Biochemist: A tryptophan sits on a loop beside the strands of our target, a DUF1801 domain-containing protein from Actinomycetota: MPRNPEIDAWFAKKQHPLEAAMQAVRKITLGSDRRIRESIKWSTPTYEYEGNIFSFNPSKNFVSLLFHTGAKLPGSYAGLDGDGDTARVMRFSNLADVEARSAELVAVLQAWCAWKDEEL

Our first template is a 64-residue minibinder: MEFPKIESKDELEVLKGVAKSDRPEEFLEKLLEEVAEAYEDDPDEGDRLGAIVFKAFDWLEENQ

Here is the predicted structure of the unmutated complex.
Amino acid sequence: MPRNPEIDAWFAKKQHPLEAAMQAVRKITLGSDRRIRESIKWSTPTYEYEGNIFSFNPSKNFVSLLFHTGAKLPGSYAGLDGDGDTARVMRFSNLADVEARSAELVAVLQAWCAWKDEEL
Amino acid sequence: MEFPKIESKDELEVLKGVAKSDRPEEFLEKLLEEVAEAYEDDPDEGDRLGAIVFKAFDWLEENQ
Repeated sequence: MPRNPEIDAWFAKKQHPLEAAMQAVRKITLGSDRRIRESIKWSTPTYEYEGNIFSFNPSKNFVSLLFHTGAKLPGSYAGLDGDGDTARVMRFSNLADVEARSAELVAVLQAWCAWKDEEL
Repeated sequence: MEFPKIESKDELEVLKGVAKSDRPEEFLEKLLEEVAEAYEDDPDEGDRLGAIVFKAFDWLEENQ
């Protein structure tokens, strides 16, 4: 398991109300491509493959994933919201929502990794 | 590194604050408290402000 203990420590200290949902997102993310790395950046878990993919926004009432350059990802993806030129957001209400829409998250993560592989 | 396309007046002000700050990461981390507060009132505003702050974090990372 390519889990970074720094992230485990962050959750233990944070005591986030939606930790179970965030941990589900984490598990899905690390499982979608083993080259994805996790670290604490800017006081939040951040996921990278050939650049920053997403960070958790500091919401307590839902799980919000900020895809730093999500607008640049080729294609259209369910749940990937926003109308700006750079960022996109994917939001989940709770653990059940993450589990129900996990395929939407996997699709974005796999598209990101494939896109970056083609740029190489 | 190129300056990212500026999409709003708020974004420009955040980037100017980063450029002028002695401790720009601390400046941006304090702005995350305002993002968290925005989420309590309006999740779309939280997402908008969060995108601005994280764009500035990315710019800072690329220009260090």

How is each binder mutant judged?

Structural biologist: Against the template, meaning the best design so far. Structures and binding changes alike are computed predictions, with nothing measured at the bench.

Biochemist: What's your verdict on Pro43 to Leu with Phe54 to Val: help, hindrance or neither?

Structural biologist: A large predicted hindrance. Both sit in helix 3. Pro43 rests on target Phe62 and makes a backbone hydrogen bond to Arg91, while Phe54 nestles among target Trp42, Thr44, Ser55, Asn57, Leu66 and His68. The mutant can't be placed reliably, and either mutation could be responsible.

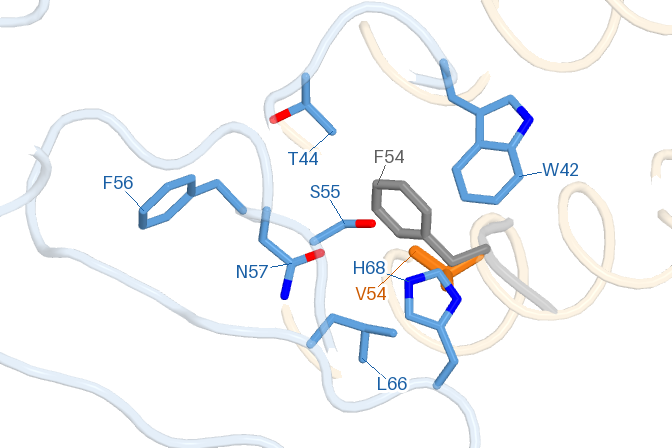
Phe54 to Val overlaid on the template's pose, old side chain gray and new orange, with target residues including Trp42, Leu66 and His68 in blue. Here and below, any dashes link polar atoms that lie close in one sampled model; the text goes by what most predictions agree on, which may be fewer bonds.

Biochemist: Good or bad for binding: Pro43 to Ile?

Structural biologist: Bad, in the prediction, with no dependable binding position. Proline may suit this early turn of helix 3 by holding the backbone ready for target Arg91.

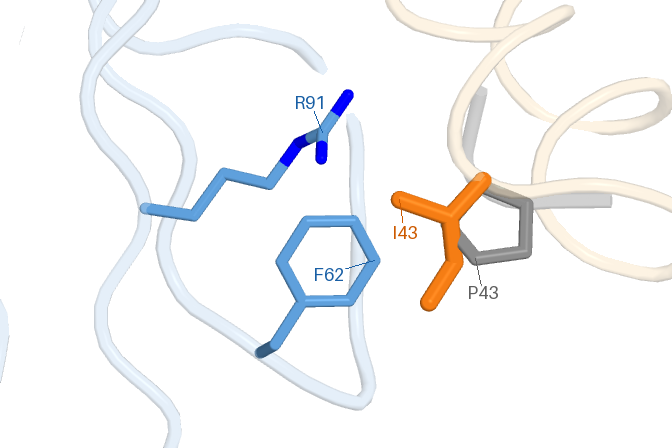
Pro43 to Ile, beside target Phe62 and Arg91.

Biochemist: Does Ala36 to Leu with Pro43 to Ala weaken binding?

Structural biologist: Yes, it's predicted to. Ala36 in helix 2 normally lies against target Pro58. The new contacts are uncertain; losing the binder's proline may hurt again, but so may the bulkier leucine.

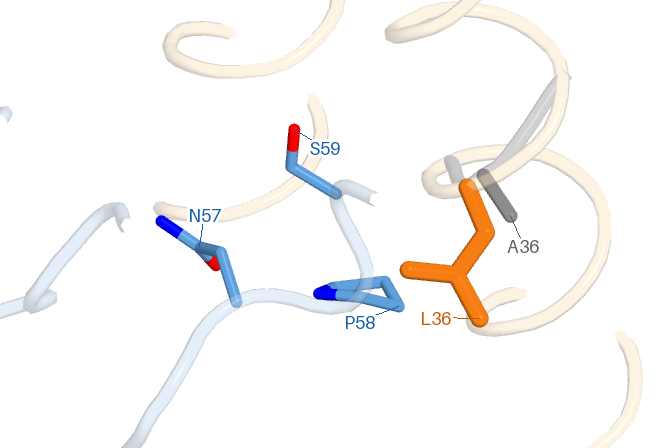
Ala36 to Leu on the template's pose, near target Asn57, Pro58 and Ser59.

Biochemist: Would you keep Phe54 to Asn or drop it?

Structural biologist: Drop it; modelled binding suffers greatly, and no convincing arrangement emerges. A small amide presumably can't replace a broad ring spanning target Trp42, Leu66 and His68.

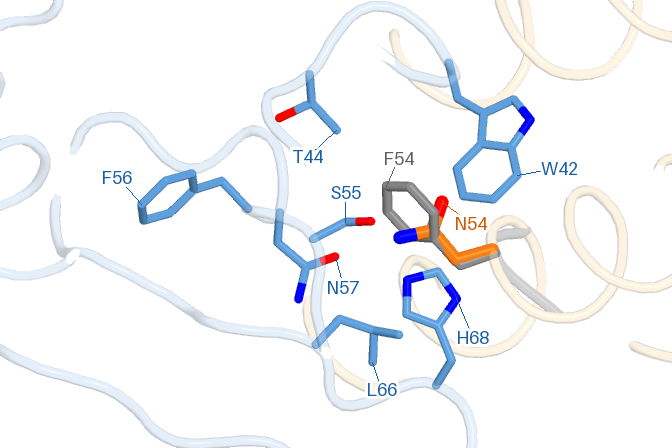
Phe54 to Asn on the template's pose, among target Trp42, Ser55, Leu66 and His68.

Biochemist: Do Glu7 to Asp and Val35 to Ala together help, hinder or neither?

Structural biologist: They're expected to hinder. Glu7, on a loop, hydrogen-bonds to the backbone of target Asp85 despite their like charges, and Val35 in helix 2 touches target Pro58. Shorter side chains might fall short, but the mutant's placement is too uncertain to tell.

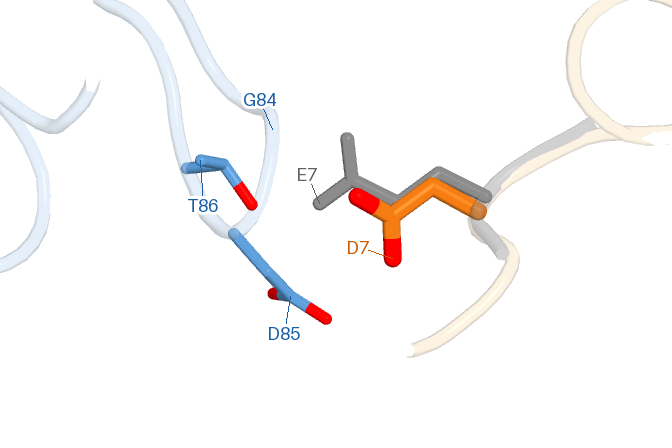
Glu7 to Asp, beside target Gly84, Asp85 and Thr86.

Biochemist: Is Phe54 to Thr good or bad?

Structural biologist: Very bad for predicted binding, and the binder finds no clear seat. Threonine is small and branches near the backbone, so it probably leaves the ring's patch uncovered.

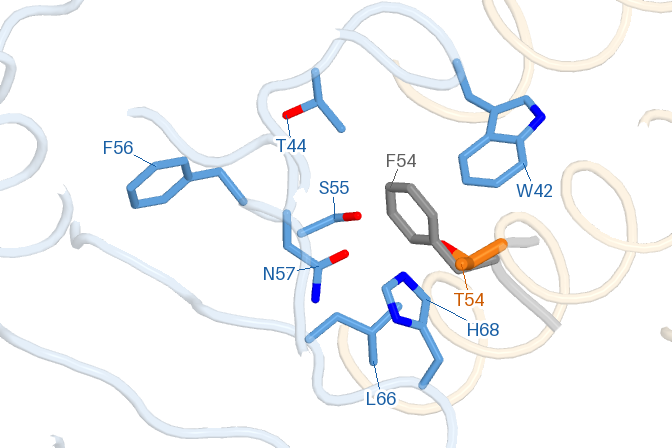
Phe54 to Thr, among target Trp42, Thr44, Leu66 and His68.

Biochemist: Does Val35 to Ile with Phe57 to Leu weaken binding?

Structural biologist: No, predicted binding strengthens, and this becomes the template. Leu57 in helix 3 keeps the contact with target Trp42, while Ile35 has no consistent partner. Binder Glu25 and Glu29 now lie against that tryptophan, Glu25 adding a hydrogen bond. Perhaps leucine makes room for them, though neither mutation is tested alone.

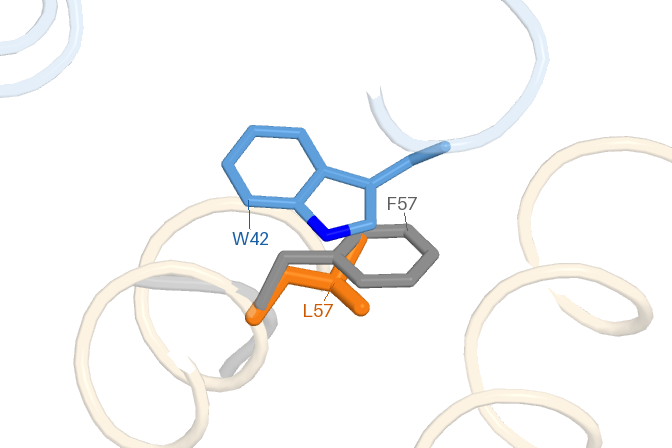
Phe57 to Leu, beside target Trp42.

Biochemist: Keep or drop Phe54 to Ile with Asp58 to Phe?

Structural biologist: Drop it; computed binding falls sharply, leaving no trustworthy complex. Besides removing the Phe54 ring, it takes away the helix 3 carboxylate that hydrogen-bonds to target Asn52 and His68. Their separate costs are unknown.

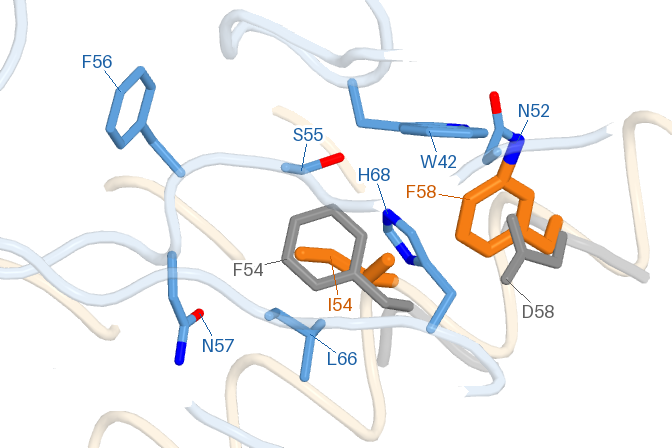
Phe54 to Ile and Asp58 to Phe, near target Trp42, Asn52, Leu66 and His68.

Biochemist: Your verdict on Glu61 to Lys?

Structural biologist: A predicted hindrance. Glu61, late in helix 3, forms a salt bridge with target Lys41 and a hydrogen bond with Asn52. Lysine loses both, retaining only contact with target Trp42, and binder Glu25 loses its hydrogen bond too. An acid seems to suit this positive neighbour.

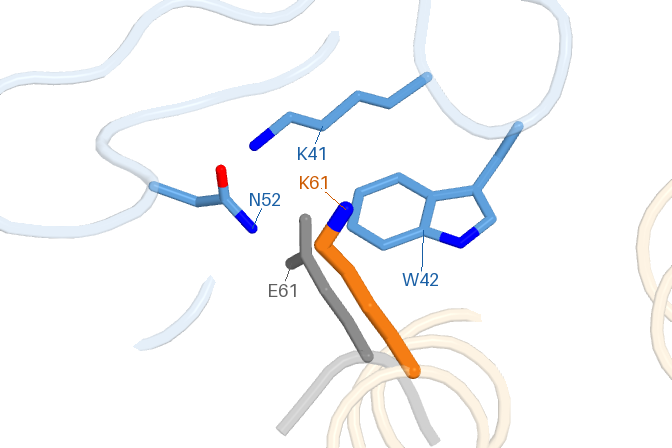
Glu61 to Lys, near target Lys41, Trp42 and Asn52.

Biochemist: Good or bad: Glu7 to Arg with Asp44 to Ser?

Structural biologist: Neither, as modelled, so the template stays. Arg7 gains a salt bridge with target Asp85, while Ser44 in helix 3 gives up one with target Arg91, which also loses its hydrogen bond to binder Pro43. Gain and loss may cancel.

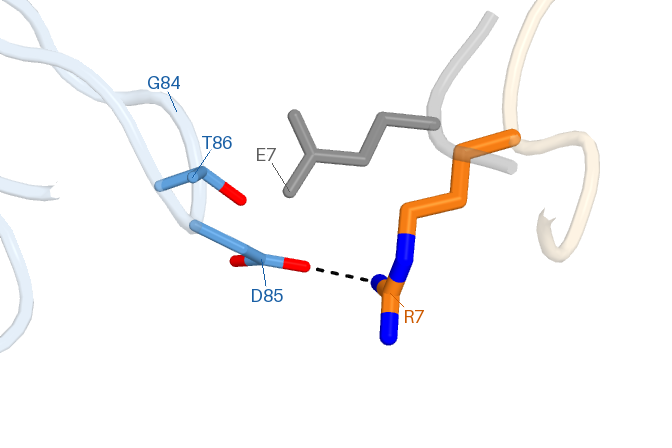
Glu7 to Arg, beside target Gly84, Asp85 and Thr86.

Biochemist: Does Glu29 to Asp with Leu32 to Tyr weaken binding?

Structural biologist: Yes, by prediction. In helix 2, Tyr32 leans on target Pro58, which leucine only grazes, and hydrogen-bonds to the Trp42 backbone. But Asp29 loses glutamate's hold on target Trp42 and Ser43, and binder Glu25 and Phe54 also leave the tryptophan. New contacts from binder Leu28, Ile35 and Leu60 apparently don't compensate.

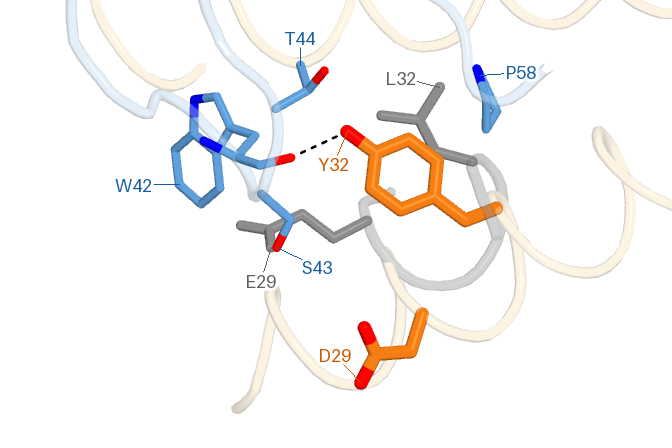
Leu32 to Tyr and Glu29 to Asp, near target Trp42, Ser43 and Pro58.

Biochemist: Would you keep Glu7 to His with Tyr39 to Phe?

Structural biologist: Either way; predicted binding hardly shifts, and the template stands. His7 still hydrogen-bonds to target Asp85. Position 39 in helix 2 has no lasting contact in either design, which may explain its tolerance here.

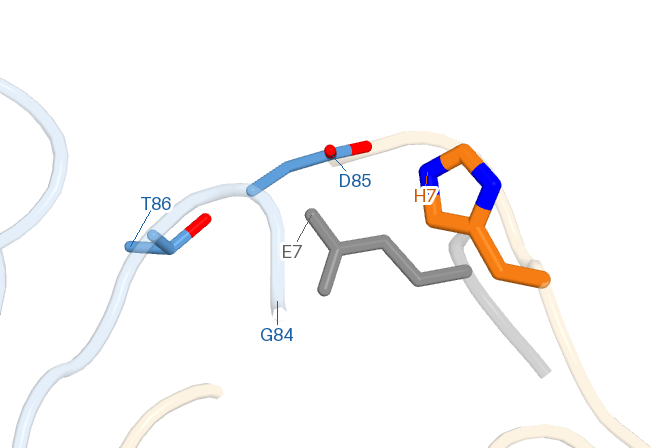
Glu7 to His, beside target Gly84, Asp85 and Thr86.

Biochemist: Help, hindrance or neither: Asp47 to Ile with Leu57 to Ala?

Structural biologist: A computed hindrance. Asp47 in helix 3 hydrogen-bonds to target Asn57 and Ser64 and pairs with Arg91's charge. Isoleucine touches target Phe62, Val89 and Arg91 but can't make those polar links. That is a plausible cost, although Ala57, still touching target Trp42, also offers less surface.

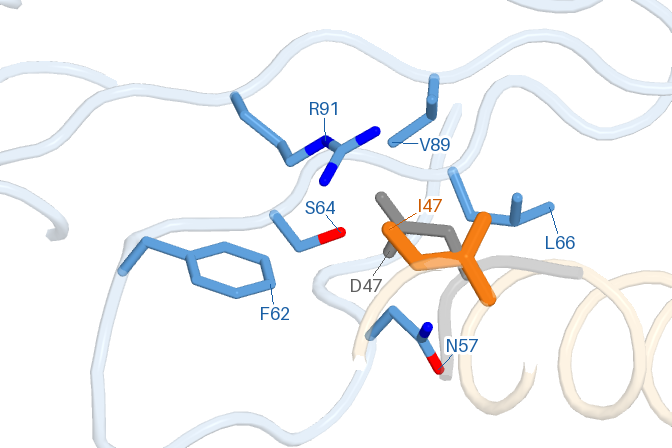
Asp47 to Ile, among target Asn57, Phe62, Ser64, Val89 and Arg91.

Biochemist: Is Leu32 to Met good or bad?

Structural biologist: Good, the prediction says, making this the template. Methionine settles onto target Pro58, where leucine only brushes it. Binder Ile35 joins in, and Ala36 gains a backbone hydrogen bond to that proline, though Glu25 and Glu29 let go of target Trp42. A flexible, unbranched chain probably fits more easily.

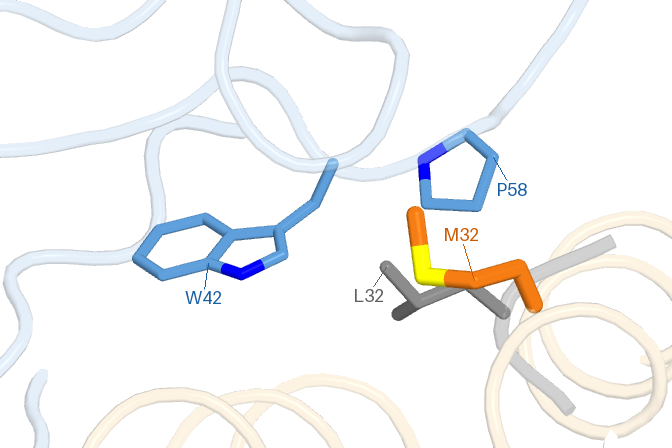
Leu32 to Met, with target Trp42 and Pro58.

Biochemist: Does Val18 to Ala with Gly50 to Ser weaken binding?

Structural biologist: No, it's expected to strengthen it, and both enter the template. Their own contacts don't explain why: position 18 in helix 1 has no regular partner before or after, and position 50 in helix 3 only skims the target near Asn57. Elsewhere, binder Glu25 and Glu29 return to target Trp42, while the new links from Ile35 and Ala36 to target Pro58 lapse.

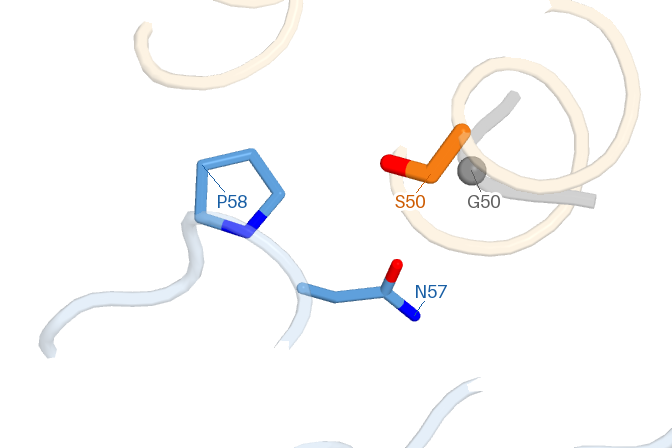
Gly50 to Ser, near target Asn57 and Pro58.

Biochemist: Keep or drop Met32 to Phe with Ala36 to Asn?

Structural biologist: Drop it; predicted binding suffers. Both original residues press on target Pro58, whereas Phe32 turns to target Trp42 and Asn36 scarcely reaches the proline. That loss may outweigh new contacts from binder Ile35, Tyr39 and Ser50.

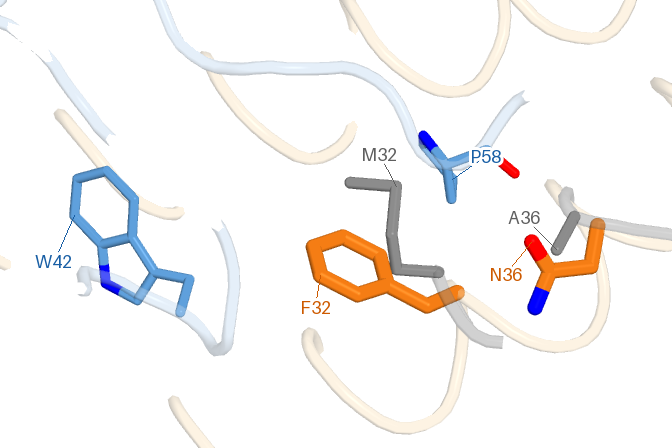
Met32 to Phe and Ala36 to Asn, with target Trp42 and Pro58.

Biochemist: What's your verdict on Glu25 to Met with Phe54 to Arg?

Structural biologist: A major predicted hindrance, without a credible bound arrangement. Glu25 in helix 2 and Phe54 both touch target Trp42 in the template. Losing the ring is the likelier cause, given the single mutants at 54, but methionine may contribute.

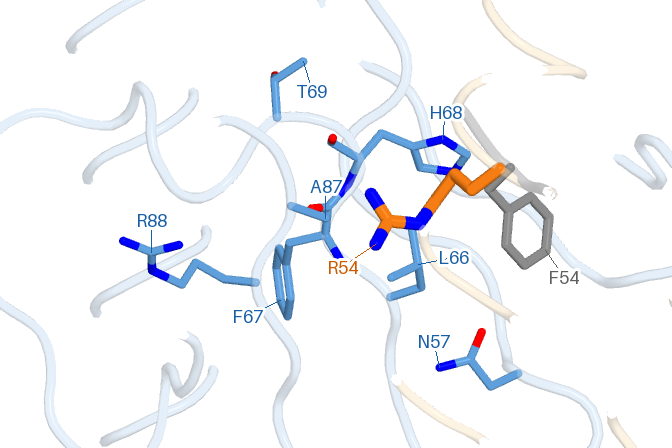
Phe54 to Arg on the template's pose, near target Asn57, Leu66 and His68.

Biochemist: Which design comes out best?

Structural biologist: The one carrying Val18 to Ala, Leu32 to Met, Val35 to Ile, Gly50 to Ser and Phe57 to Leu. Its interface is confidently modelled, and it's predicted to bind far better than the start: MEFPKIESKDELEVLKGAAKSDRPEEFLEKLMEEIAEAYEDDPDEGDRLSAIVFKALDWLEENQ

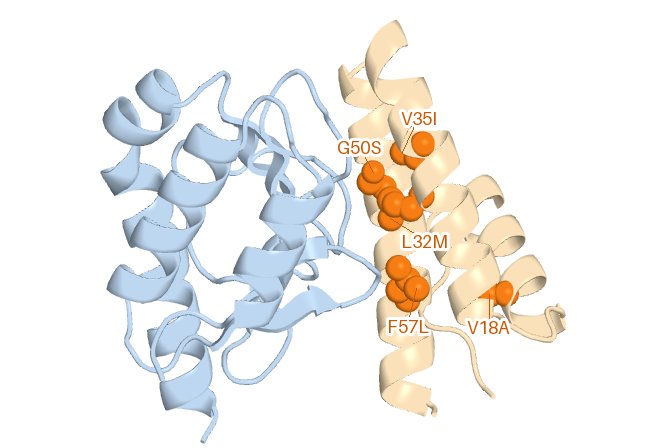
The final complex, target pale blue and binder pale orange, with side chains that differ from the start as orange spheres.

Biochemist: So what does this target want from a binder?

Structural biologist: The predictions favor phenylalanine at binder position 54, covering target Trp42, Leu66 and His68, and proline at 43 against target Phe62. Around these they favor acids: Glu61 for target Lys41 and, less certainly, Asp47 for target Arg91 and Asp58 for target Asn52 and His68. Binder Met32 and a small Ala36 suit target Pro58, while Leu57, Glu25 and Glu29 flank target Trp42.

Binder position 7 appears tolerant of arginine or histidine. The predictions argue against reversing the charge at 61, replacing Pro43 and, from paired mutations only, putting aromatics at 32. Above all, they disfavor giving up the ring at 54.